Nanobody substitutions against a Bacillus toyonensis HK97-gp10 family protein

The target is the HK97-gp10 family putative phage morphogenesis protein from Bacillus toyonensis.

Target sequence: MGRGSFRIKMNGQKKLALKFRNMTAETNRKVKESTRKHTYMMEREAKIMAPYDTGHLKRSIHSSFHNGGLTGIVTVGAFYGVYLEFGTRYMRPQPFLFPSFLIAKAAYLRDLESIIRRIDD

Starting nanobody, numbered sequentially along the chain: EVQLVESGGGLVQAGGSLRLSCAASGSIFSTSYVGWYRQAPGKQRVVVASISPDGSAAYSNSVKGRFTISRDNAKNTVYLQMNSLKPEDTAVYYCWLVTESEELYWGQGTQVTVSS

The predicted pose of the binder on its target:
């Protein structure tokens, strides 16, 4: 059964695993909070930038959380979302998810670096 | 380290126009994504526009058709041309920049006030 949904994930766990094999409960909580915050930021901004044509696209954008909250994913459920984001031979791109991801990811990584810096002290 | 300096804010009547500028220090501008956020009184900061290193622009739906983002890589400057301004556009406008290494920088903001 085909579908046109696509997704981007917010996952800093891989970078942290290289530096810390065992995170404290407090550090783990801070990372999960940051993951949730920035995943929702990406969702909110994607909805603000999504073309308005039907409202269906905007309503199809949602967040989910995995790996105990260490991974956030924003999914675009409307099948035509990929064509809007990347364009077709007949239509120029109207990106809405990738720009939102760049900003949210950069903010997330900066937040994770702050958490790591405190541990290294 | 990148410093971002906004200019061009001010008071304008509804229907009017303003052009915001944001100058970036250093040599990383031409490979960076840059753009604008705004924060209205009592509200959270929200995206207005972004522009890729290659010039591909994206806009929030509330400003599409009225605002135009552009960049001048030779001057390390991003612009936001704001036309047909509405009182709802009243906010502090923040320039942002994300480097190739995914480092995020913010400007200090410039006030835009649109009177009815």

All structures and binding effects described here are computed, and none has been measured.

Trial 1. The way I read the prediction, L104E in the binder's CDR3 is a loss for binding. It replaces a hydrophobic side chain with an acidic one. Neither sequence settles into a reliable pose on the target, so contacts cannot explain the loss, and the starting nanobody remains the parent sequence.

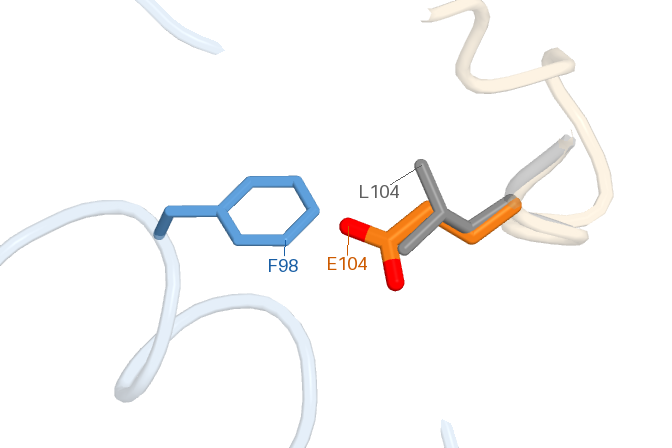
L104E near target Phe98, with the old binder laid onto the new pose, the old side chain in gray, the new one in orange and target residues in blue. Here and below, any dashes link polar atoms that lie close in one sampled model; only those that persist from model to model count as bonds in the text.

Trial 2. The sequence containing T31K/Y33T/A57P/S101D is predicted to bind the target more loosely. CDR1 gains a positive charge and loses an aromatic ring, CDR2 gains a rigid proline, and CDR3 gains an acid. The placement is still uncertain and the four effects cannot be separated. None is kept.

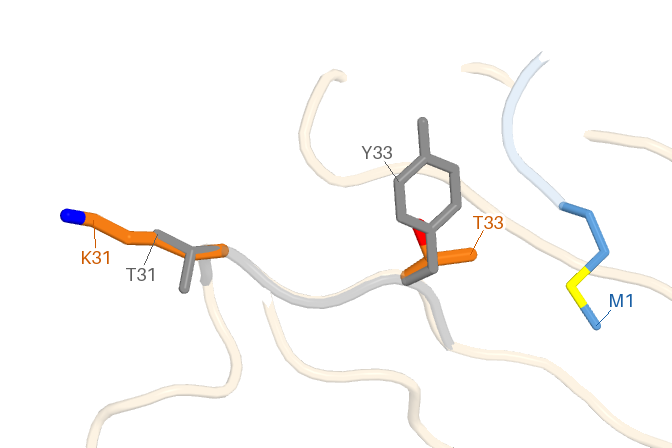
Y33T and T31K near target Met1, with the old binder laid onto the new pose.

Trial 3. Carrying L104D, the binder is impaired in predicted binding relative to the parent sequence, which stands. Aspartate fares like glutamate, suggesting that this CDR3 position prefers leucine to an acid of either length, though there is no dependable pose to show why.

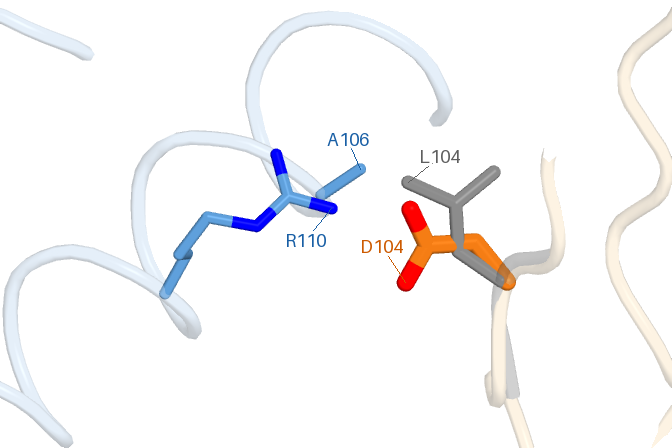
L104D near target Ala106 and Arg110, with the old binder laid onto the new pose.

Trial 4. Predicted binding after Y33F/Y59E/W96F/L104M deteriorates. Three substitutions are fairly conservative, while Y59E puts an acid in place of a CDR2 aromatic. Again no trustworthy interface emerges to explain the result, and the set is dropped.

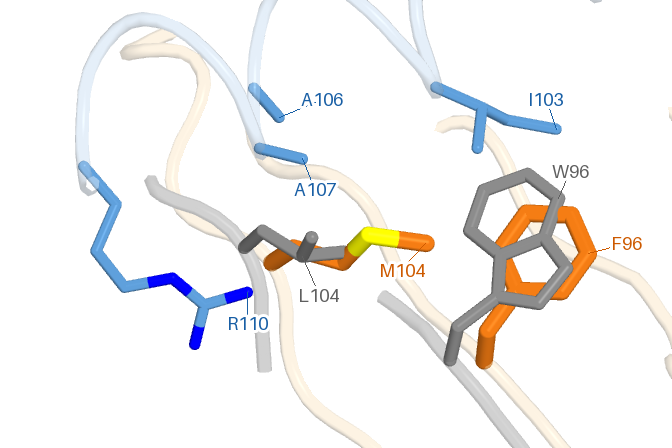
L104M and W96F with target Ile103, Ala106, Ala107 and Arg110.

Trial 5. Introduced into the parent sequence, A58S in CDR2 produces a predicted gain in binding. The binder now takes up a defined pose, with Ser58 hydrogen-bonded to the backbone of Pro95 in a target loop. Serine adds only a hydroxyl to alanine, so I infer that this small polar anchor helps fix the nanobody in place. A58S is carried forward.

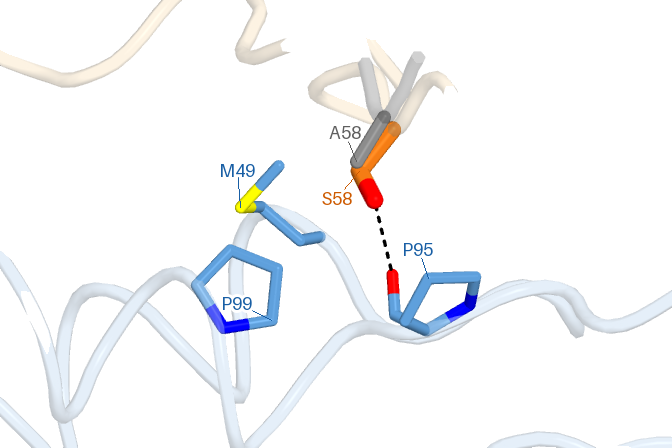
A58S with target Met49, Pro95 and Pro99.

Trial 6. As I read the model, Y33F/S50G/S58L/Y59F is a large loss for binding. In the parent sequence, CDR1 Tyr33 rests against target Phe98 and Leu102. In CDR2, Ser50 grazes target Met49 and Pro99, Tyr59 grazes Met49, and Ser58 bonds to Pro95. The variant strips a hydroxyl from all four positions and has no reliable pose. Losing the Ser58 bond is a plausible cause, but it is not isolated. The set is dropped.

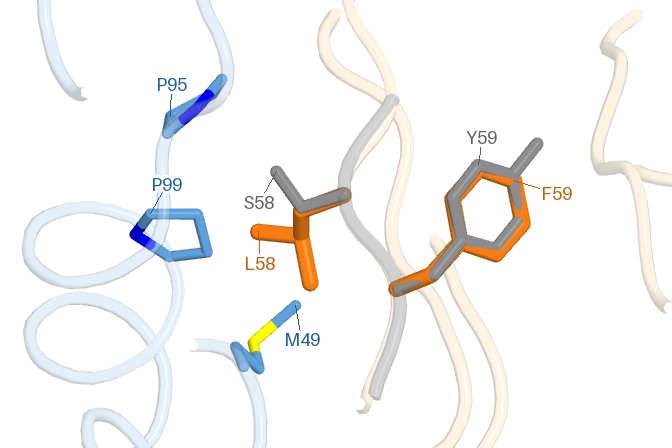
S58L and Y59F with target Met49, Pro95 and Pro99, the variant laid onto the earlier design's pose.

Trial 7. The sequence containing Y59W is expected to bind about as tightly as the parent sequence. Tyr59 only brushes target Met49, and the larger tryptophan only brushes Ile48 and Met49. This CDR2 position seems to lie at the rim, where extra ring area earns little. The parent sequence keeps tyrosine.

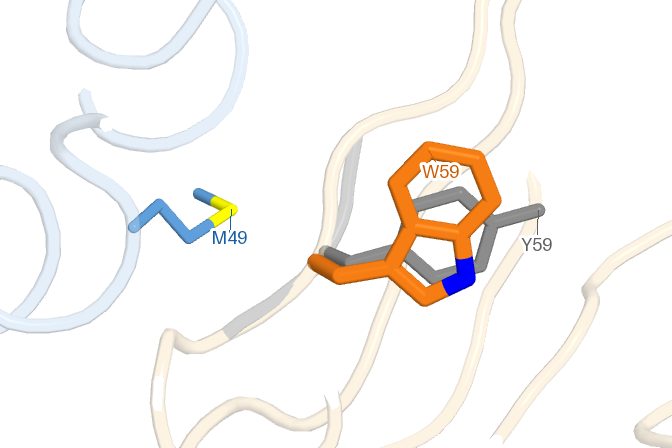
Y59W with target Met49.

Trial 8. Carrying L104A, the binder is severely impaired in modelled binding. Leu104 of CDR3 lies against Ala106 and Ala107 on a target helix, and with alanine the pose becomes uncertain. Two alanines offer a low, nonpolar surface that probably needs a longer binder side chain to cover it. Leucine stays.

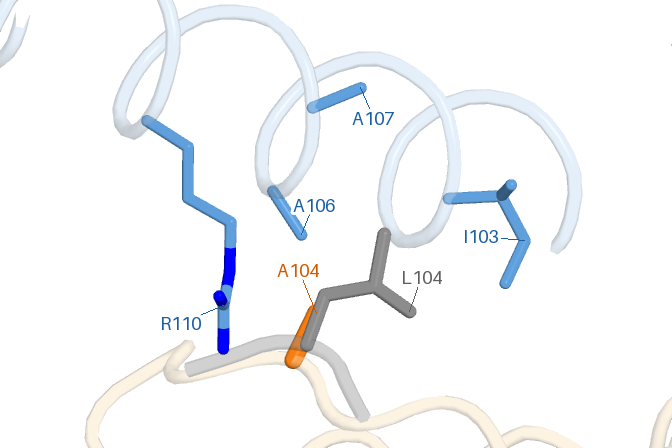
L104A with target Ile103, Ala106, Ala107 and Arg110.

Trial 9. Predicted binding after Y33H/Y59S/W96I/V98F deteriorates sharply. Besides trimming the peripheral Tyr59, the set alters three hydrophobic contacts: binder Tyr33 on target Phe98 and Leu102, Trp96 on target Ile103, and Val98 on target Ala106. No dependable pose survives. The more polar histidine or the bulkier phenylalanine could be responsible, but no single substitution can be blamed, and none is kept.

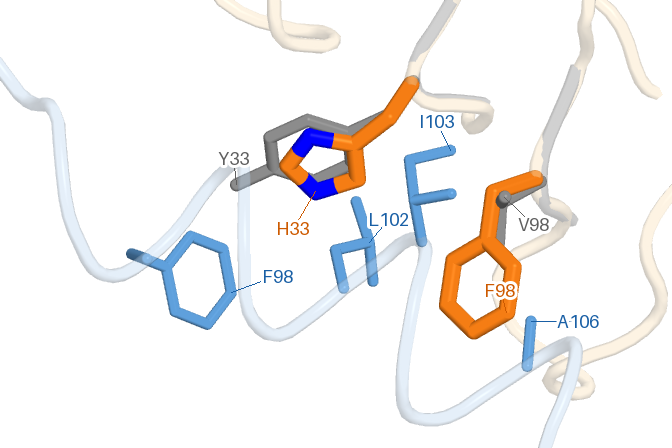
V98F and Y33H with target Phe98, Leu102, Ile103 and Ala106, the variant laid onto the earlier design's pose.

Trial 10. Introduced into the parent sequence, S50V/Y59W/W96I/E102Y produces a large predicted gain in binding. In CDR3, Glu102 lies against target Lys105 and Leu109 and forms a salt bridge with the lysine. Tyr102 gives up that bridge but spreads over target Leu102, Lys105, Ala106 and Leu109, a largely nonpolar patch that should suit a ring. Ile96 retains the contact Trp96 makes with target Ile103, Val50 grazes Ile103 instead of Met49 and Pro99, and Trp59 skims Ile48 and Met49. Binder Val98 loses its contact with Ala106. Tyr102 is my likeliest explanation, and Y59W alone made little difference, but the credit belongs to the set. All four are carried forward.

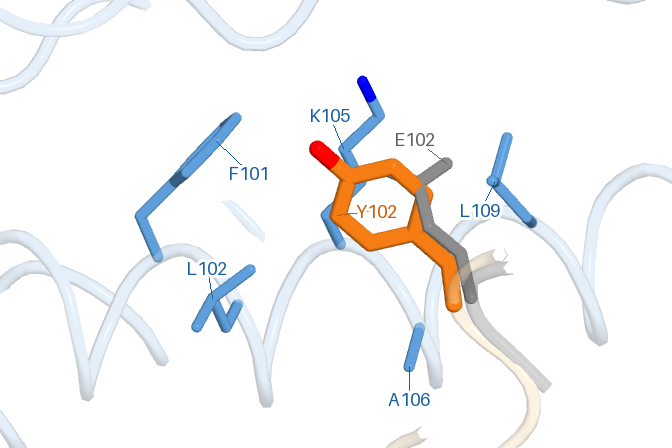
E102Y with target Phe101, Leu102, Lys105, Ala106 and Leu109.

Trial 11. My reading is that L104A, on this new parent sequence, is a predicted loss for binding. Here Leu104 sits against target Ala107, and its backbone hydrogen-bonds to target Arg110. Ala104 makes only glancing contact with Ala106 and Arg110, and the bond is gone. The leucine side chain may therefore also position the CDR3 backbone. The pose survives this time, perhaps because the rest of the interface is sturdier, but leucine stays.

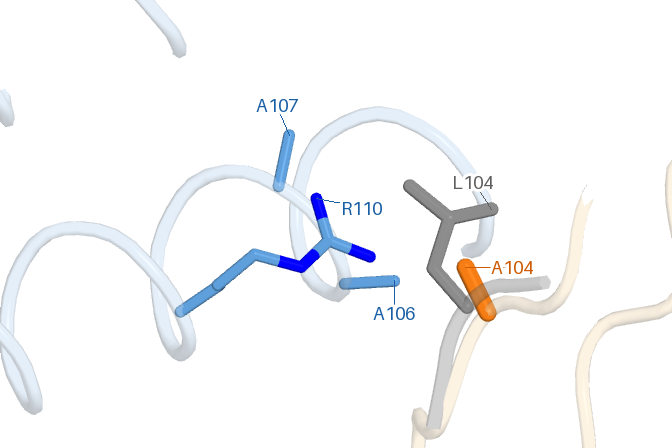
L104A with target Ala106, Ala107 and Arg110.

Trial 12. The sequence containing S56V is predicted to bind the target more tightly. Ser56 in CDR2 scarcely reaches target Pro95, whereas valine packs against it. A branched nonpolar side chain is a natural partner for the proline ring, and it probably complements the Ser58 bond to the same residue's backbone. S56V is carried forward.

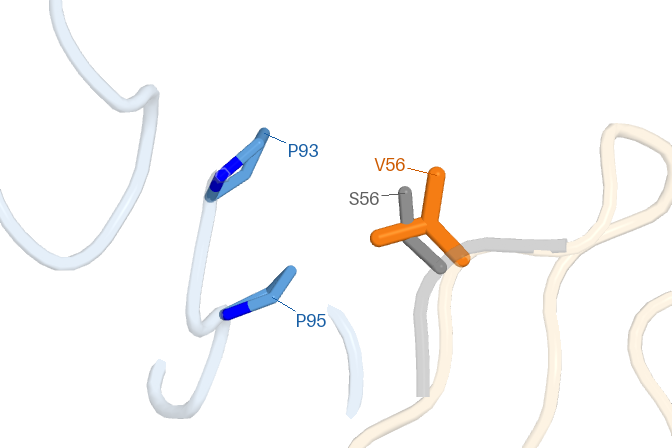
S56V with target Pro93 and Pro95.

Trial 13. Carrying V50R, the binder is impaired in predicted binding relative to the parent sequence. Val50 in CDR2 now rests on target Pro99. Arginine reaches much further, forming a salt bridge with target Glu45 and a hydrogen bond to Ser100 while contacting Met49, Pro99, Ser100 and Ile103. Meanwhile, binder Tyr33 shifts from target Phe98 to Pro99, and binder Val98 loses target Leu102. I infer that the new contacts do not repay the disturbed packing and the cost of burying a charge. Valine stays.

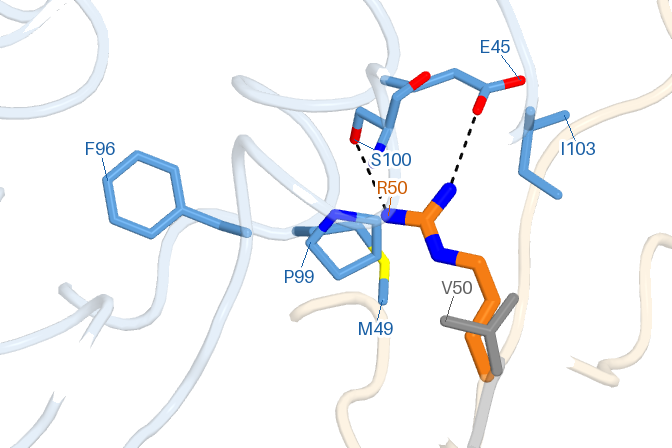
V50R with target Glu45, Met49, Phe96, Pro99, Ser100 and Ile103.

Trial 14. Modelled binding after V50I/S58H/I96Y/Y102T deteriorates markedly, and the pose is no longer reliable. The set enlarges the binder side chains facing target Pro99, Pro95 and Ile103, and replaces the Tyr102 ring with a short threonine. Crowding, loss of the Ser58 bond and lost coverage of the helix could each contribute. The parent sequence stands.

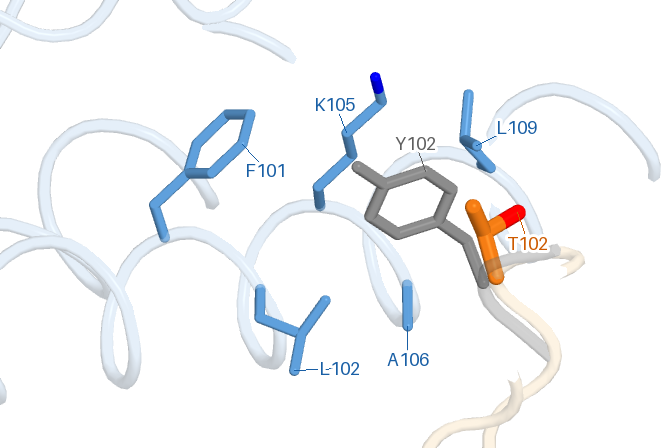
Y102T with target Phe101, Leu102, Lys105, Ala106 and Leu109, the variant laid onto the earlier design's pose.

Trial 15. Introduced into the parent sequence, Y33A/V50L/S58T/Y102K produces a large predicted loss in binding and leaves no settled pose. Both binder tyrosines that cover target Leu102 are removed, and the new lysine would sit near target Lys105, where like charges may repel. Leu50 and Thr58 are milder changes, and threonine keeps a hydroxyl, but neither can be judged in this company. The set is dropped.

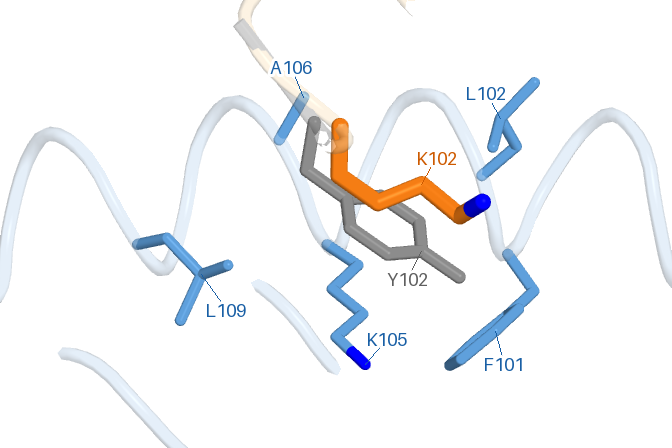
Y102K with target Phe101, Leu102, Lys105, Ala106 and Leu109, the variant laid onto the earlier design's pose.

Trial 16. The way I see the prediction, Y33H/S58G/V98S/Y102T is a large loss for binding, again without a dependable pose. Binder Tyr33, Val98 and Tyr102 all press on target Leu102, and each becomes smaller and more polar, while Gly58 has no hydroxyl to offer Pro95. Weakening both regions together probably explains the result. None is kept.

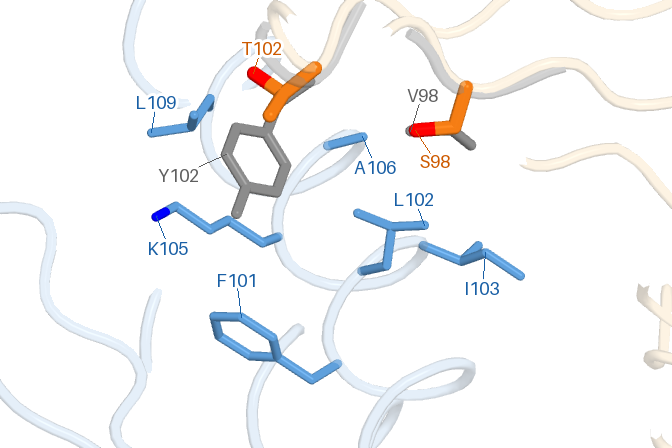
Y102T and V98S with target Phe101, Leu102, Ile103, Lys105, Ala106 and Leu109, the variant laid onto the earlier design's pose.

The best design comes from trial 12 and carries S50V/S56V/A58S/Y59W/W96I/E102Y. Its predicted binding is far better than that of the starting nanobody, and its interface is modelled with confidence.

Final sequence: EVQLVESGGGLVQAGGSLRLSCAASGSIFSTSYVGWYRQAPGKQRVVVAVISPDGVASWSNSVKGRFTISRDNAKNTVYLQMNSLKPEDTAVYYCILVTESYELYWGQGTQVTVSS

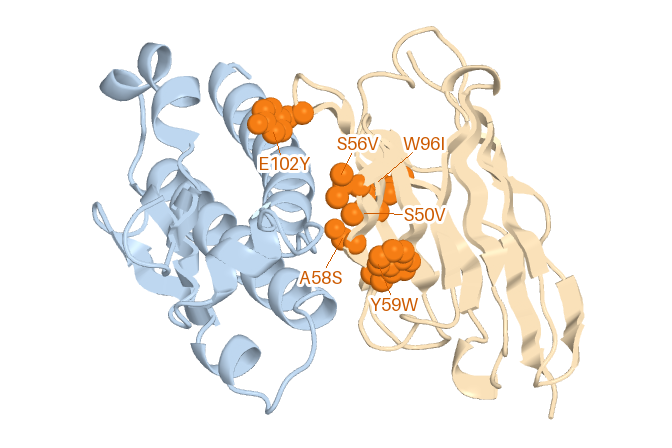
The whole final complex, with the target in pale blue, the binder in pale orange and the side chains that differ from the start as orange spheres.

The predictions favor a binder that covers the target's helical face from Phe98 to Arg110 with aromatic and aliphatic side chains. Binder Tyr33 lies on Phe98 and Leu102, Val50 on Pro99, Ile96 on Ile103, and Val98 on Leu102. Binder Tyr102 spans target Leu102, Lys105, Ala106 and Leu109, and Leu104 covers Ala107 while its backbone bonds to Arg110. At the target's Pro95 loop, the predictions favor a small hydrogen-bond donor at binder position 58 and a compact nonpolar side chain at 56. The evidence is firmest for positions 50, 56, 58 and 104, each tested by single substitution, while position 59 accepts tyrosine or tryptophan about equally.

The binder's framework also contributes, although no trial varies it. Tyr37 hydrogen-bonds to target Glu45 and contacts Ile103, Val47 lies against Glu45, Ile48 and Met49, and Asn61 bonds to the backbone of Ile48 and Ala50.

The predictions disfavor alanine or an acid at binder position 104, and arginine at 50 despite its salt bridge. They also disfavor every set that replaces Tyr33, Ser58 or Tyr102, though those losses cannot be assigned to individual substitutions.